The target was 2-C-methyl-D-erythritol 2,4-cyclodiphosphate synthase from Bacillota, and the binder was a nanobody. Both chains are numbered sequentially.

Target sequence: MSNKFSLSAIGQDSHRFVSTDDEKPLVLGGLTFEAEQGLEGNSDADVLLHALTNAISGITCIPILGDIADELCLKHKITDSSAYLEIALADLAEAGYELAHISFTVQAKKPKFLPIIEDIRKSIAKIVDLPKEHVMLTATSGENLTEVARGAGIEAFCIITVVPLESESYNS

Starting design: QVQLVESGGALVQPGGSLRLSCAASGFRSKSFYMRWYRQAPGKEREWVAGMASIKGTTSYEDSVKGRFTISRDDARNTVYLQMNSLKPEDTAVYYCNVLRATDYWGQGTQVTVSS

Structure prediction before any mutation:
Amino acid sequence: MSNKFSLSAIGQDSHRFVSTDDEKPLVLGGLTFEAEQGLEGNSDADVLLHALTNAISGITCIPILGDIADELCLKHKITDSSAYLEIALADLAEAGYELAHISFTVQAKKPKFLPIIEDIRKSIAKIVDLPKEHVMLTATSGENLTEVARGAGIEAFCIITVVPLESESYNS
Amino acid sequence: QVQLVESGGALVQPGGSLRLSCAASGFRSKSFYMRWYRQAPGKEREWVAGMASIKGTTSYEDSVKGRFTISRDDARNTVYLQMNSLKPEDTAVYYCNVLRATDYWGQGTQVTVSS
Repeated sequence: MSNKFSLSAIGQDSHRFVSTDDEKPLVLGGLTFEAEQGLEGNSDADVLLHALTNAISGITCIPILGDIADELCLKHKITDSSAYLEIALADLAEAGYELAHISFTVQAKKPKFLPIIEDIRKSIAKIVDLPKEHVMLTATSGENLTEVARGAGIEAFCIITVVPLESESYNS
Repeated sequence: QVQLVESGGALVQPGGSLRLSCAASGFRSKSFYMRWYRQAPGKEREWVAGMASIKGTTSYEDSVKGRFTISRDDARNTVYLQMNSLKPEDTAVYYCNVLRATDYWGQGTQVTVSS
């Protein structure tokens, strides 16, 4: 039997909105919102998947956003942030853990999150192979108290809980 | 133990086609970011194509776009590289790779394109 225990980690990400004449769409949790103003970045700038990727790096101690993601994005033209998340999930499994629960907190003046929360939860749950009930997102406008709350961009925090994988080594 | 095994390399005439295979085993994860690289004699290894498994997103080096197609059989844990309209400059040892904190590589398979 492994003596591993459940662990938790936090990840964060934020991005500015593109200029109003830029047609880049908003991507959140793997969903594209064509009519919404997108976020700046070399990738699709999916702030939710980036925060989740950073949270996983908090367990594995292996940064994905940075040199690895830049190589994929800039040299290999992979702008889909779920590809960066996929690498982090593979590292998590090799470390002997799997995701059990995901909780996001988002600050944004726009878009309004309430009408889209359920679709985002479904999308992320499918991407990481969890029940939707284990993926939650709450949002606040921030009351104009920060540059993000005043509409400069979107900020996300992500807390994950991971549990040890069951090892076939003990069964054989 | 992680293992990647390439196969399908051969000698072909210019304009011909080949399909390379890379069988993966020993990984704890169900999904992998798979890449194909190639290395011609006396040259540095260069990236050819990559495929994420979650959404099936693919990308290609400019010189192979439209000629090469990467694909995946999840049931067999195998990635393929379909190479069409082959040119002499495609001659190389082709390697498959899984991108992780510690990269995993196969042994390579030789593709030779000549008259």

All structures and binding effects described here were computed, not measured, and would need experiments to confirm them.

## Trial 1: Arg28 and Ile54

Two mutations were made together in the starting design, the first template: arginine 28 to leucine in CDR1 and isoleucine 54 to asparagine in CDR2. Arg28 had lain against the target's Ala93 and Glu94, with a backbone hydrogen bond to Glu94. Ile54 had rested on Glu86 and Ile127 and bonded to Glu86 through its backbone.

From what the model says, the pair likely diminished binding, and the template was kept. Leu28 held its old contacts and added Leu165. Asn54 gained a hydrogen bond to Ser82 but lost Ile127, perhaps because a polar side chain suits that greasy neighbor poorly. The two effects could not be separated.

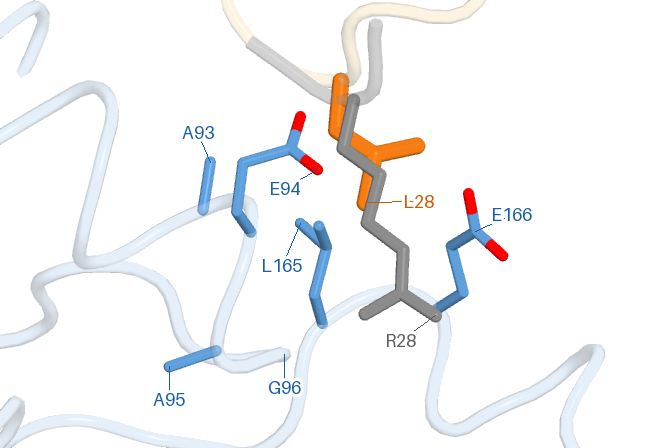
Arginine 28 to leucine, with the old side chain in gray, the new one in orange and target residues, including Ala93, Glu94 and Leu165, in blue. Each close-up shows one of several predicted models, with close polar atoms joined by dashes; a bond that most other predictions lack is treated as absent in the text.

## Trial 2: Ser29

The mutation was serine 29 to isoleucine, in CDR1. Ser29 was a small residue seated against the target's Ala90.

In this binder, serine 29 to isoleucine was predicted to reduce binding by a large margin, so the template did not change. The model could not place the variant reliably at the site, which left no new contacts to read. A likely reason is that isoleucine is bulkier than serine and has no hydroxyl, leaving it unable to make side-chain hydrogen bonds.

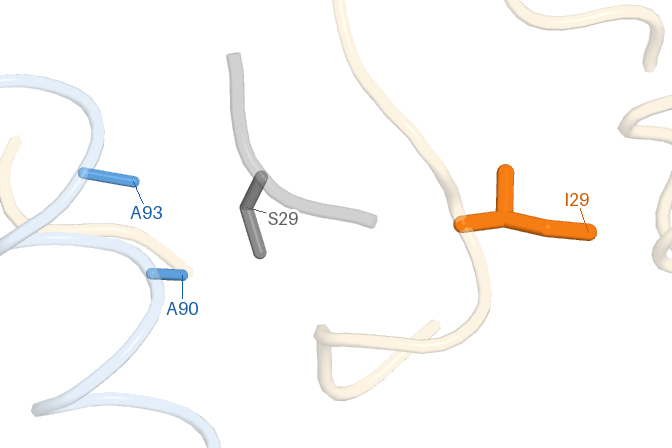
Serine 29 to isoleucine, laid onto the earlier design's pose, near target residues Ala90 and Ala93.

## Trial 3: Ser29

The same position was changed again, this time serine 29 to proline. The residue being replaced was still the small serine against the target's Ala90.

With proline 29 in place, the binder appeared to underperform the template badly in the predictions, and the mutation was not carried forward. Again, no trustworthy placement of the variant emerged. Proline stiffens the chain and lacks the backbone hydrogen that other residues can offer for bonding, which may have disturbed the shape of CDR1.

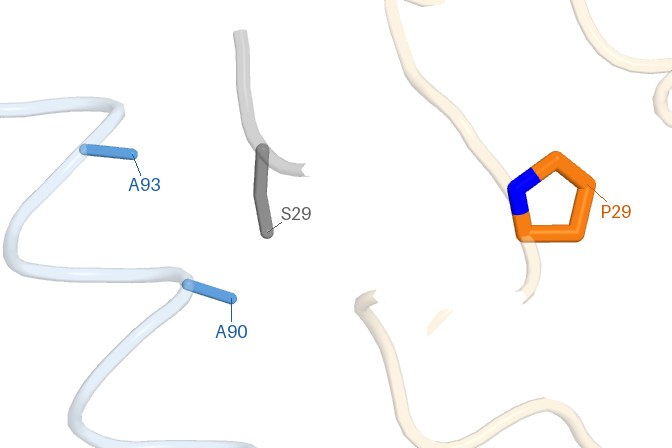
Serine 29 to proline, laid onto the earlier design's pose, near target residues Ala90 and Ala93.

## Trial 4: Ser31

The mutation was serine 31 to glycine, also in CDR1. Ser31 had rested against the target's Glu86.

Our calculations indicated that serine 31 to glycine was neutral toward complex formation with the target, and the template stayed as it was. Gly31, with no side chain, only grazed Glu86 and Ala90. The small serine had probably contributed little here, so removing it cost little.

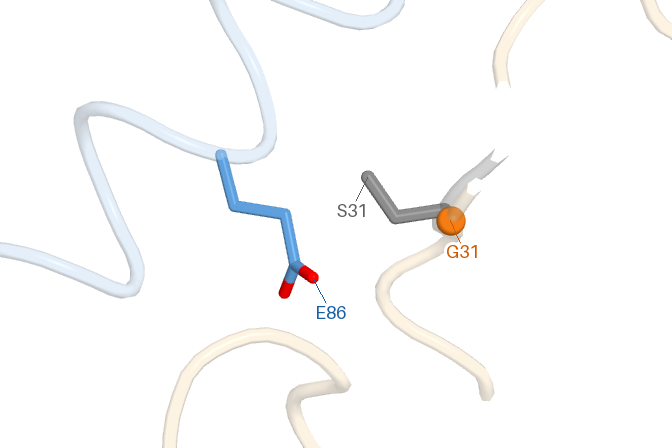
Serine 31 to glycine, beside the target's Glu86.

## Trial 5: Phe27

The mutation was phenylalanine 27 to isoleucine, at the start of CDR1. Phe27 sat at the edge of the interface, making only slight contact with the target's Glu94.

From what the model says, phenylalanine 27 to isoleucine likely had no effect on binding, and the template was retained. Ile27 formed a backbone-to-backbone hydrogen bond with the target's Asn171. Elsewhere, the binder's Arg28 lost its backbone bond to Glu94, and Arg100 lost its contact with Ala90. These gains and losses may have roughly cancelled.

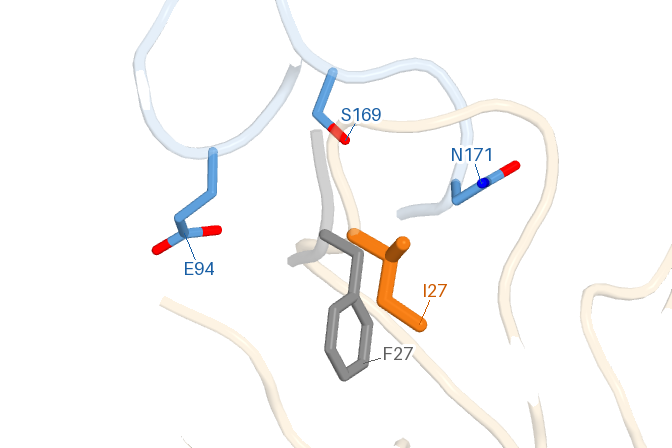
Phenylalanine 27 to isoleucine, with target residues Glu94, Ser169 and Asn171.

## Trial 6: Ile54

The mutation was isoleucine 54 to histidine, in CDR2. Ile54 touched the target's Glu86 and Ile127 and held Glu86 with a backbone hydrogen bond.

In this binder, isoleucine 54 to histidine was predicted to reduce binding, and the template stood. His54 kept both interactions with Glu86 but lost Ile127, plausibly because histidine is more polar than isoleucine. Its neighbors in CDR2 also lost ground: Ala52 left the target's Ala83, Lys55 lost its bond to the backbone of Gly30, and Thr57 lost its bond to Asp80. Leu99 gained contact with Ile68.

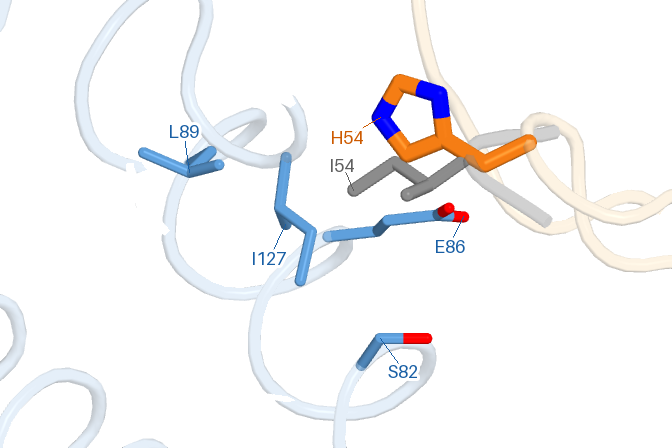
Isoleucine 54 to histidine, with target residues Ser82, Glu86 and Ile127.

## Trial 7: Thr57 and Tyr104

Two mutations were combined: threonine 57 to arginine in CDR2 and tyrosine 104 to asparagine in CDR3. Thr57 had a hydrogen bond to the target's Asp80, while Tyr104 made only marginal contact with Glu94.

With both mutations in place, the binder appeared to underperform the template by a wide margin in the predictions, and neither was kept. The variant could not be positioned with confidence, so its contacts explain nothing. Arginine's charge should suit Asp80; its much greater size may not have suited the site. The loss of an aromatic side chain at 104 could equally have been responsible.

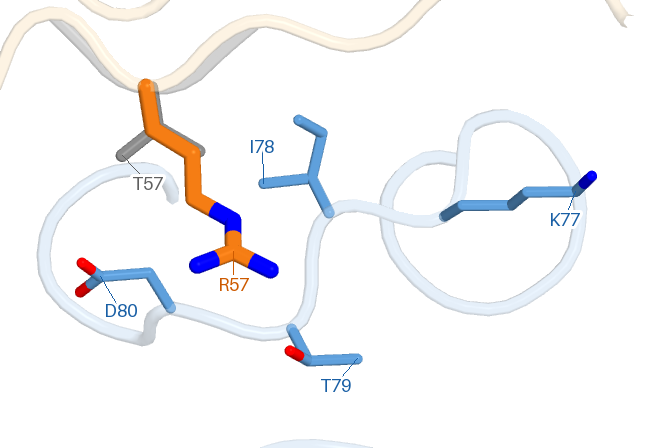
Threonine 57 to arginine, near target residues Lys77, Ile78 and Asp80.

## Trial 8: Phe32

The mutation was phenylalanine 32 to asparagine, in CDR1. Phe32 did little at the interface beyond brushing the target's Glu86.

Our calculations indicated that phenylalanine 32 to asparagine favored complex formation with the target, and Asn32 became part of the template. Asn32 itself still made only faint contact, with Glu86 and Ala90. The changes lay around it: Ser29 gained a backbone hydrogen bond to Glu94, Tyr33 reached Ile87 and Leu99 reached Ile68, while Ala52 lost Ala83 and Arg100 lost its packing against Glu94. A polar residue may simply have been more comfortable than a large greasy one at a spot with so little target contact.

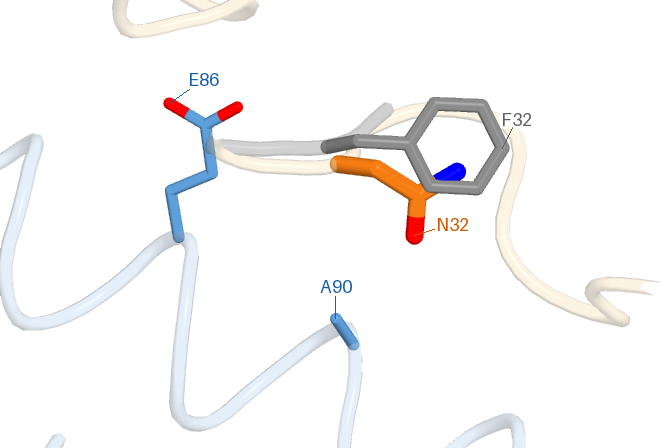
Phenylalanine 32 to asparagine, with target residues Glu86 and Ala90.

## Trial 9: Ile54

In the new template, the mutation was isoleucine 54 to leucine. Ile54 still contacted the target's Glu86 and Ile127 and made its backbone hydrogen bond to Glu86.

From what the model says, isoleucine 54 to leucine likely diminished binding, and isoleucine was retained. Leu54 kept only its packing against Glu86, losing both the backbone bond and Ile127. Ser31 gained a hydrogen bond to Glu86. Leucine is as greasy as isoleucine but branches differently, so side-chain shape probably mattered here as well as polarity.

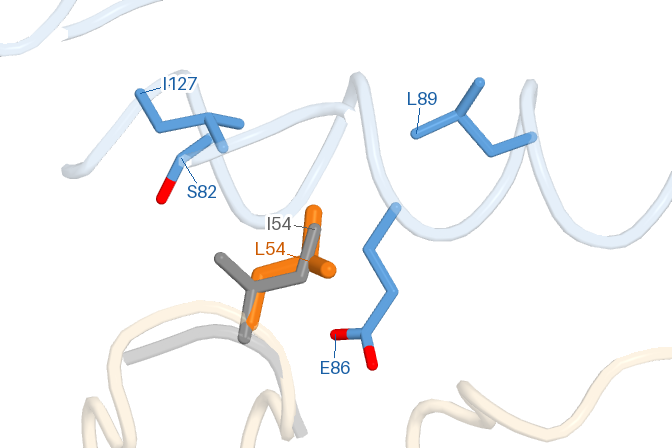
Isoleucine 54 to leucine, with target residues Ser82, Glu86 and Ile127.

## Trial 10: Ser31

The mutation was serine 31 to tyrosine, in CDR1. Ser31 rested on the target's Glu86 and reached no further.

In this binder, serine 31 to tyrosine was predicted to boost binding, and Tyr31 joined the template. The larger side chain covered Glu86, Leu89 and Ala90. Lys30 gained a salt bridge with the target's Asp129 and Tyr33 now touched Glu86, although Arg28 lost Ala93, Tyr33 lost Ile87 and Leu99 lost Ile68. Tyrosine's broad aromatic ring likely helped by burying more of the helix surface than serine could.

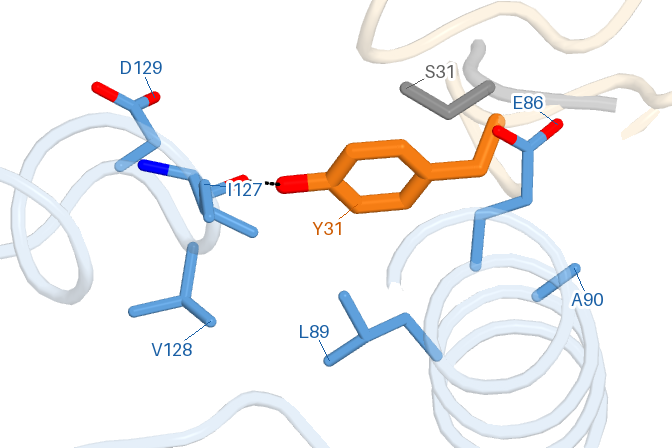
Serine 31 to tyrosine, with target residues Glu86, Leu89 and Ala90.

## Trial 11: Arg28

The mutation was arginine 28 to histidine. In the updated template, Arg28 lay against the target's Glu94 and bonded to it through its backbone.

With histidine 28 in place, the binder appeared to match the template in the predictions, and arginine was kept. His28 held the backbone bond and touched Ala93, Glu94 and Ser169. Binder Asn77 also met the target's Asn171, but binder Lys65 came close to the target's Lys77, which carries the same charge. That repulsion may have offset the added contacts.

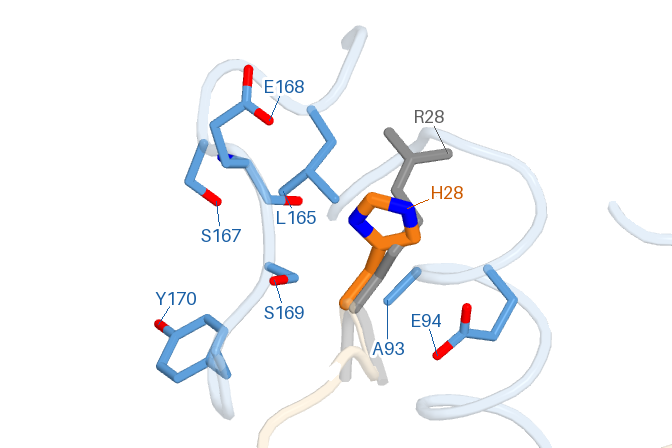
Arginine 28 to histidine, with target residues Ala93, Glu94 and Ser169.

## Trial 12: Arg28

The same residue was then changed from arginine 28 to tryptophan. The contacts at stake were again the packing and backbone hydrogen bond with the target's Glu94.

Our calculations indicated that arginine 28 to tryptophan disfavored complex formation with the target, so the template was unchanged. Trp28 settled into no lasting contact. Phe27 moved onto Ala93, Tyr33 gained a backbone bond to Glu86 and Lys55 packed against Asp80, but Tyr33 lost its packing on Glu86. Tryptophan is bulky and uncharged, probably a poor match for a place beside an acidic residue.

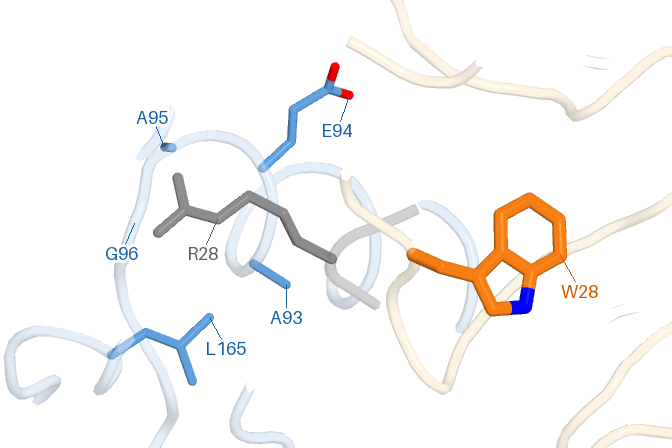
Arginine 28 to tryptophan, with target residues Ala93, Glu94 and Leu165.

## Trial 13: Arg35

The mutation was arginine 35 to glutamine, at the end of CDR1. In this template, Arg35 made only light contact with the target's Glu71, Leu72 and His76.

From what the model says, arginine 35 to glutamine likely had no effect on binding, and arginine remained. Gln35 formed a hydrogen bond to His76, and Ala52 regained contact with Ala83. Glutamine gave up the positive charge that could attract Glu71, which may have balanced the new bond.

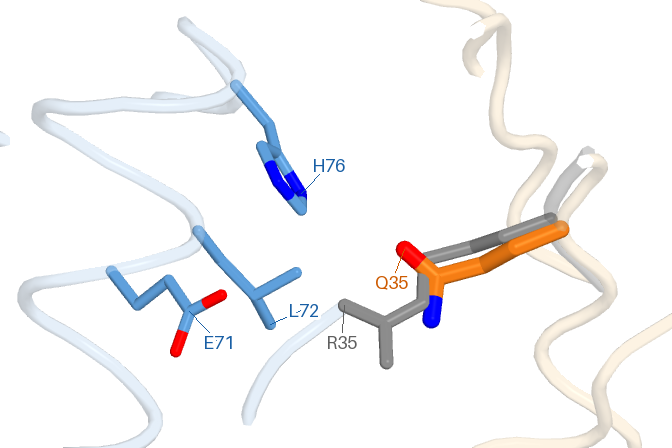
Arginine 35 to glutamine, with target residues Glu71, Leu72 and His76.

## Trial 14: Tyr33 and Ile54

Two mutations were combined: tyrosine 33 to histidine in CDR1 and isoleucine 54 to phenylalanine in CDR2. Tyr33 packed on the target's Leu72 and Glu86; Ile54 touched Glu86 and Ile127 and had its backbone bond to Glu86.

In this binder, the pair was predicted to reduce binding severely, and neither mutation was kept. His33 retained only Leu72. Phe54 kept the backbone bond and Ile127 but moved off Glu86 onto Lys126, and Ser53 lost its side-chain bond to Glu86. Asn77 gained a bond to the backbone of Asn171. Phenylalanine's extra bulk may have disturbed the contacts around Glu86, though the share of each mutation is unknown.

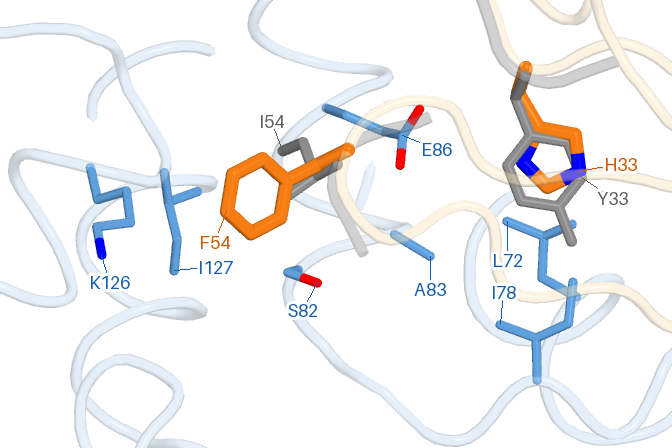
Tyrosine 33 to histidine and isoleucine 54 to phenylalanine, with target residues Leu72, Glu86, Lys126 and Ile127.

## Trial 15: Ser53

The mutation was serine 53 to glycine, in CDR2. Ser53 held the target's Glu86 twice, with one hydrogen bond from its backbone and another from its side chain.

With glycine 53 in place, the binder appeared to fall far behind the template in the predictions, and serine was kept. No dependable placement was found for the variant. Glycine has no hydroxyl, so the side-chain bond to Glu86 could not form; its added flexibility may also have loosened the loop.

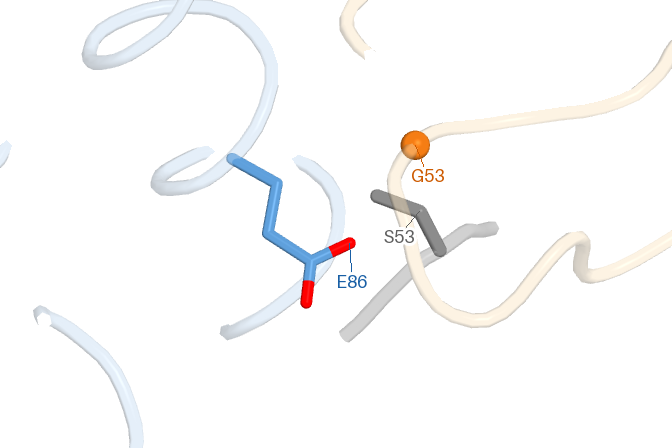
Serine 53 to glycine, beside the target's Glu86.

## Trial 16: Tyr33 and Arg100

Two mutations were combined: tyrosine 33 to glycine in CDR1 and arginine 100 to lysine in CDR3. Tyr33 packed on the target's Leu72 and Glu86, while Arg100 touched Ala90 and formed a salt bridge with Glu94.

Our calculations indicated that the pair was neutral toward complex formation with the target, and the template was left alone. Gly33 made a backbone bond to Glu86. Lys100 switched its salt bridge to Asp91 and touched Ile68 and Ile87, while Arg35 engaged Leu72 and His76. Against this, Arg28 lost its backbone bond to Glu94, Ser29 lost Ala90 and Lys55 lost its salt bridge with Asp80. Keeping a positive charge at 100 may have softened the change.

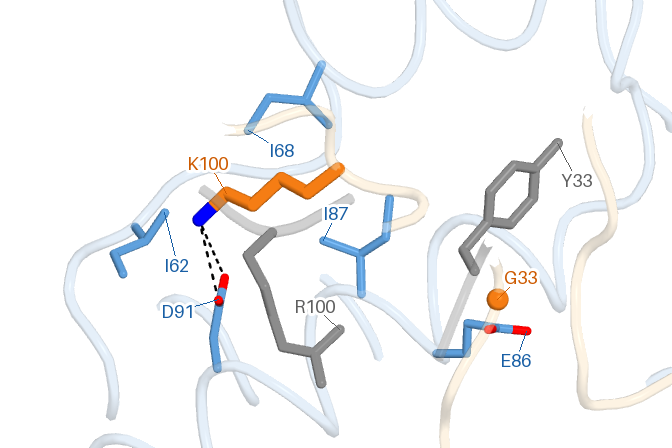
Tyrosine 33 to glycine and arginine 100 to lysine, with the old binder laid onto the new pose and target residues Glu86, Ile87 and Asp91 shown.

## Trial 17: Ser29 and Leu99

Two mutations were combined: serine 29 to threonine in CDR1 and leucine 99 to isoleucine in CDR3. Ser29 sat on the target's Ala90, and Leu99 on Leu72 and Ile87.

From what the model says, the pair likely enhanced binding, and both mutations entered the template. Thr29 touched Ala93 as well as Ala90, whereas Ile99 kept only Ile87. Arg28 exchanged its Glu94 contacts for a bond to the backbone of Ser167, Tyr31 bonded to the backbone of Val128, and Ile54 reached Ser82. Threonine's extra methyl group, added without losing the hydroxyl, may have helped, but the two mutations were not tested apart.

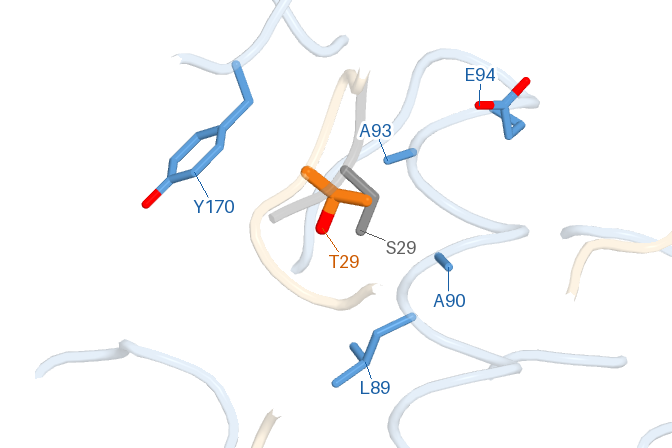
Serine 29 to threonine, with target residues Ala90 and Ala93.

## The best design

The template after trial 17 was the best design overall, with Thr29, Tyr31, Asn32 and Ile99 replacing the starting residues. It was predicted to bind far better than the starting design.

Best design: QVQLVESGGALVQPGGSLRLSCAASGFRTKYNYMRWYRQAPGKEREWVAGMASIKGTTSYEDSVKGRFTISRDDARNTVYLQMNSLKPEDTAVYYCNVIRATDYWGQGTQVTVSS

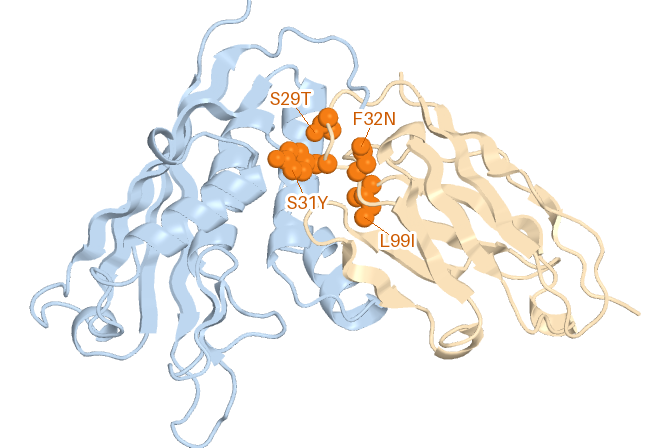
The whole complex of the best design, with the target in pale blue, the binder in pale orange and the side chains that differ from the start as orange spheres.

## What this target wants from a binder

The predictions favor a binder that grips the target's Glu86 from CDR2 and spreads CDR1 over the neighboring helix. Position 53 needs serine, whose side chain and backbone both bond to Glu86; glycine was strongly disfavored. Position 54 favors isoleucine: leucine and histidine each scored worse alone, and asparagine and phenylalanine did so only in pairs.

In CDR1, position 31 rewards a broad aromatic side chain, while glycine there was no worse than serine. Position 29 wants something small with a hydroxyl, avoiding isoleucine and proline; threonine looks suitable, though it was tested only alongside the change at 99. Position 32 favors polar asparagine over phenylalanine. Position 28 tolerates arginine or histidine but not tryptophan, with leucine's effect unresolved.

A positive charge at 100 suits the acidic Glu94 and Asp91, and Lys30 and Lys55 can pair with Asp129 and Asp80. Positions 27 and 35 appear forgiving of the single changes tried. The roles of 33, 57, 99 and 104 remain uncertain, because they were changed only in combination.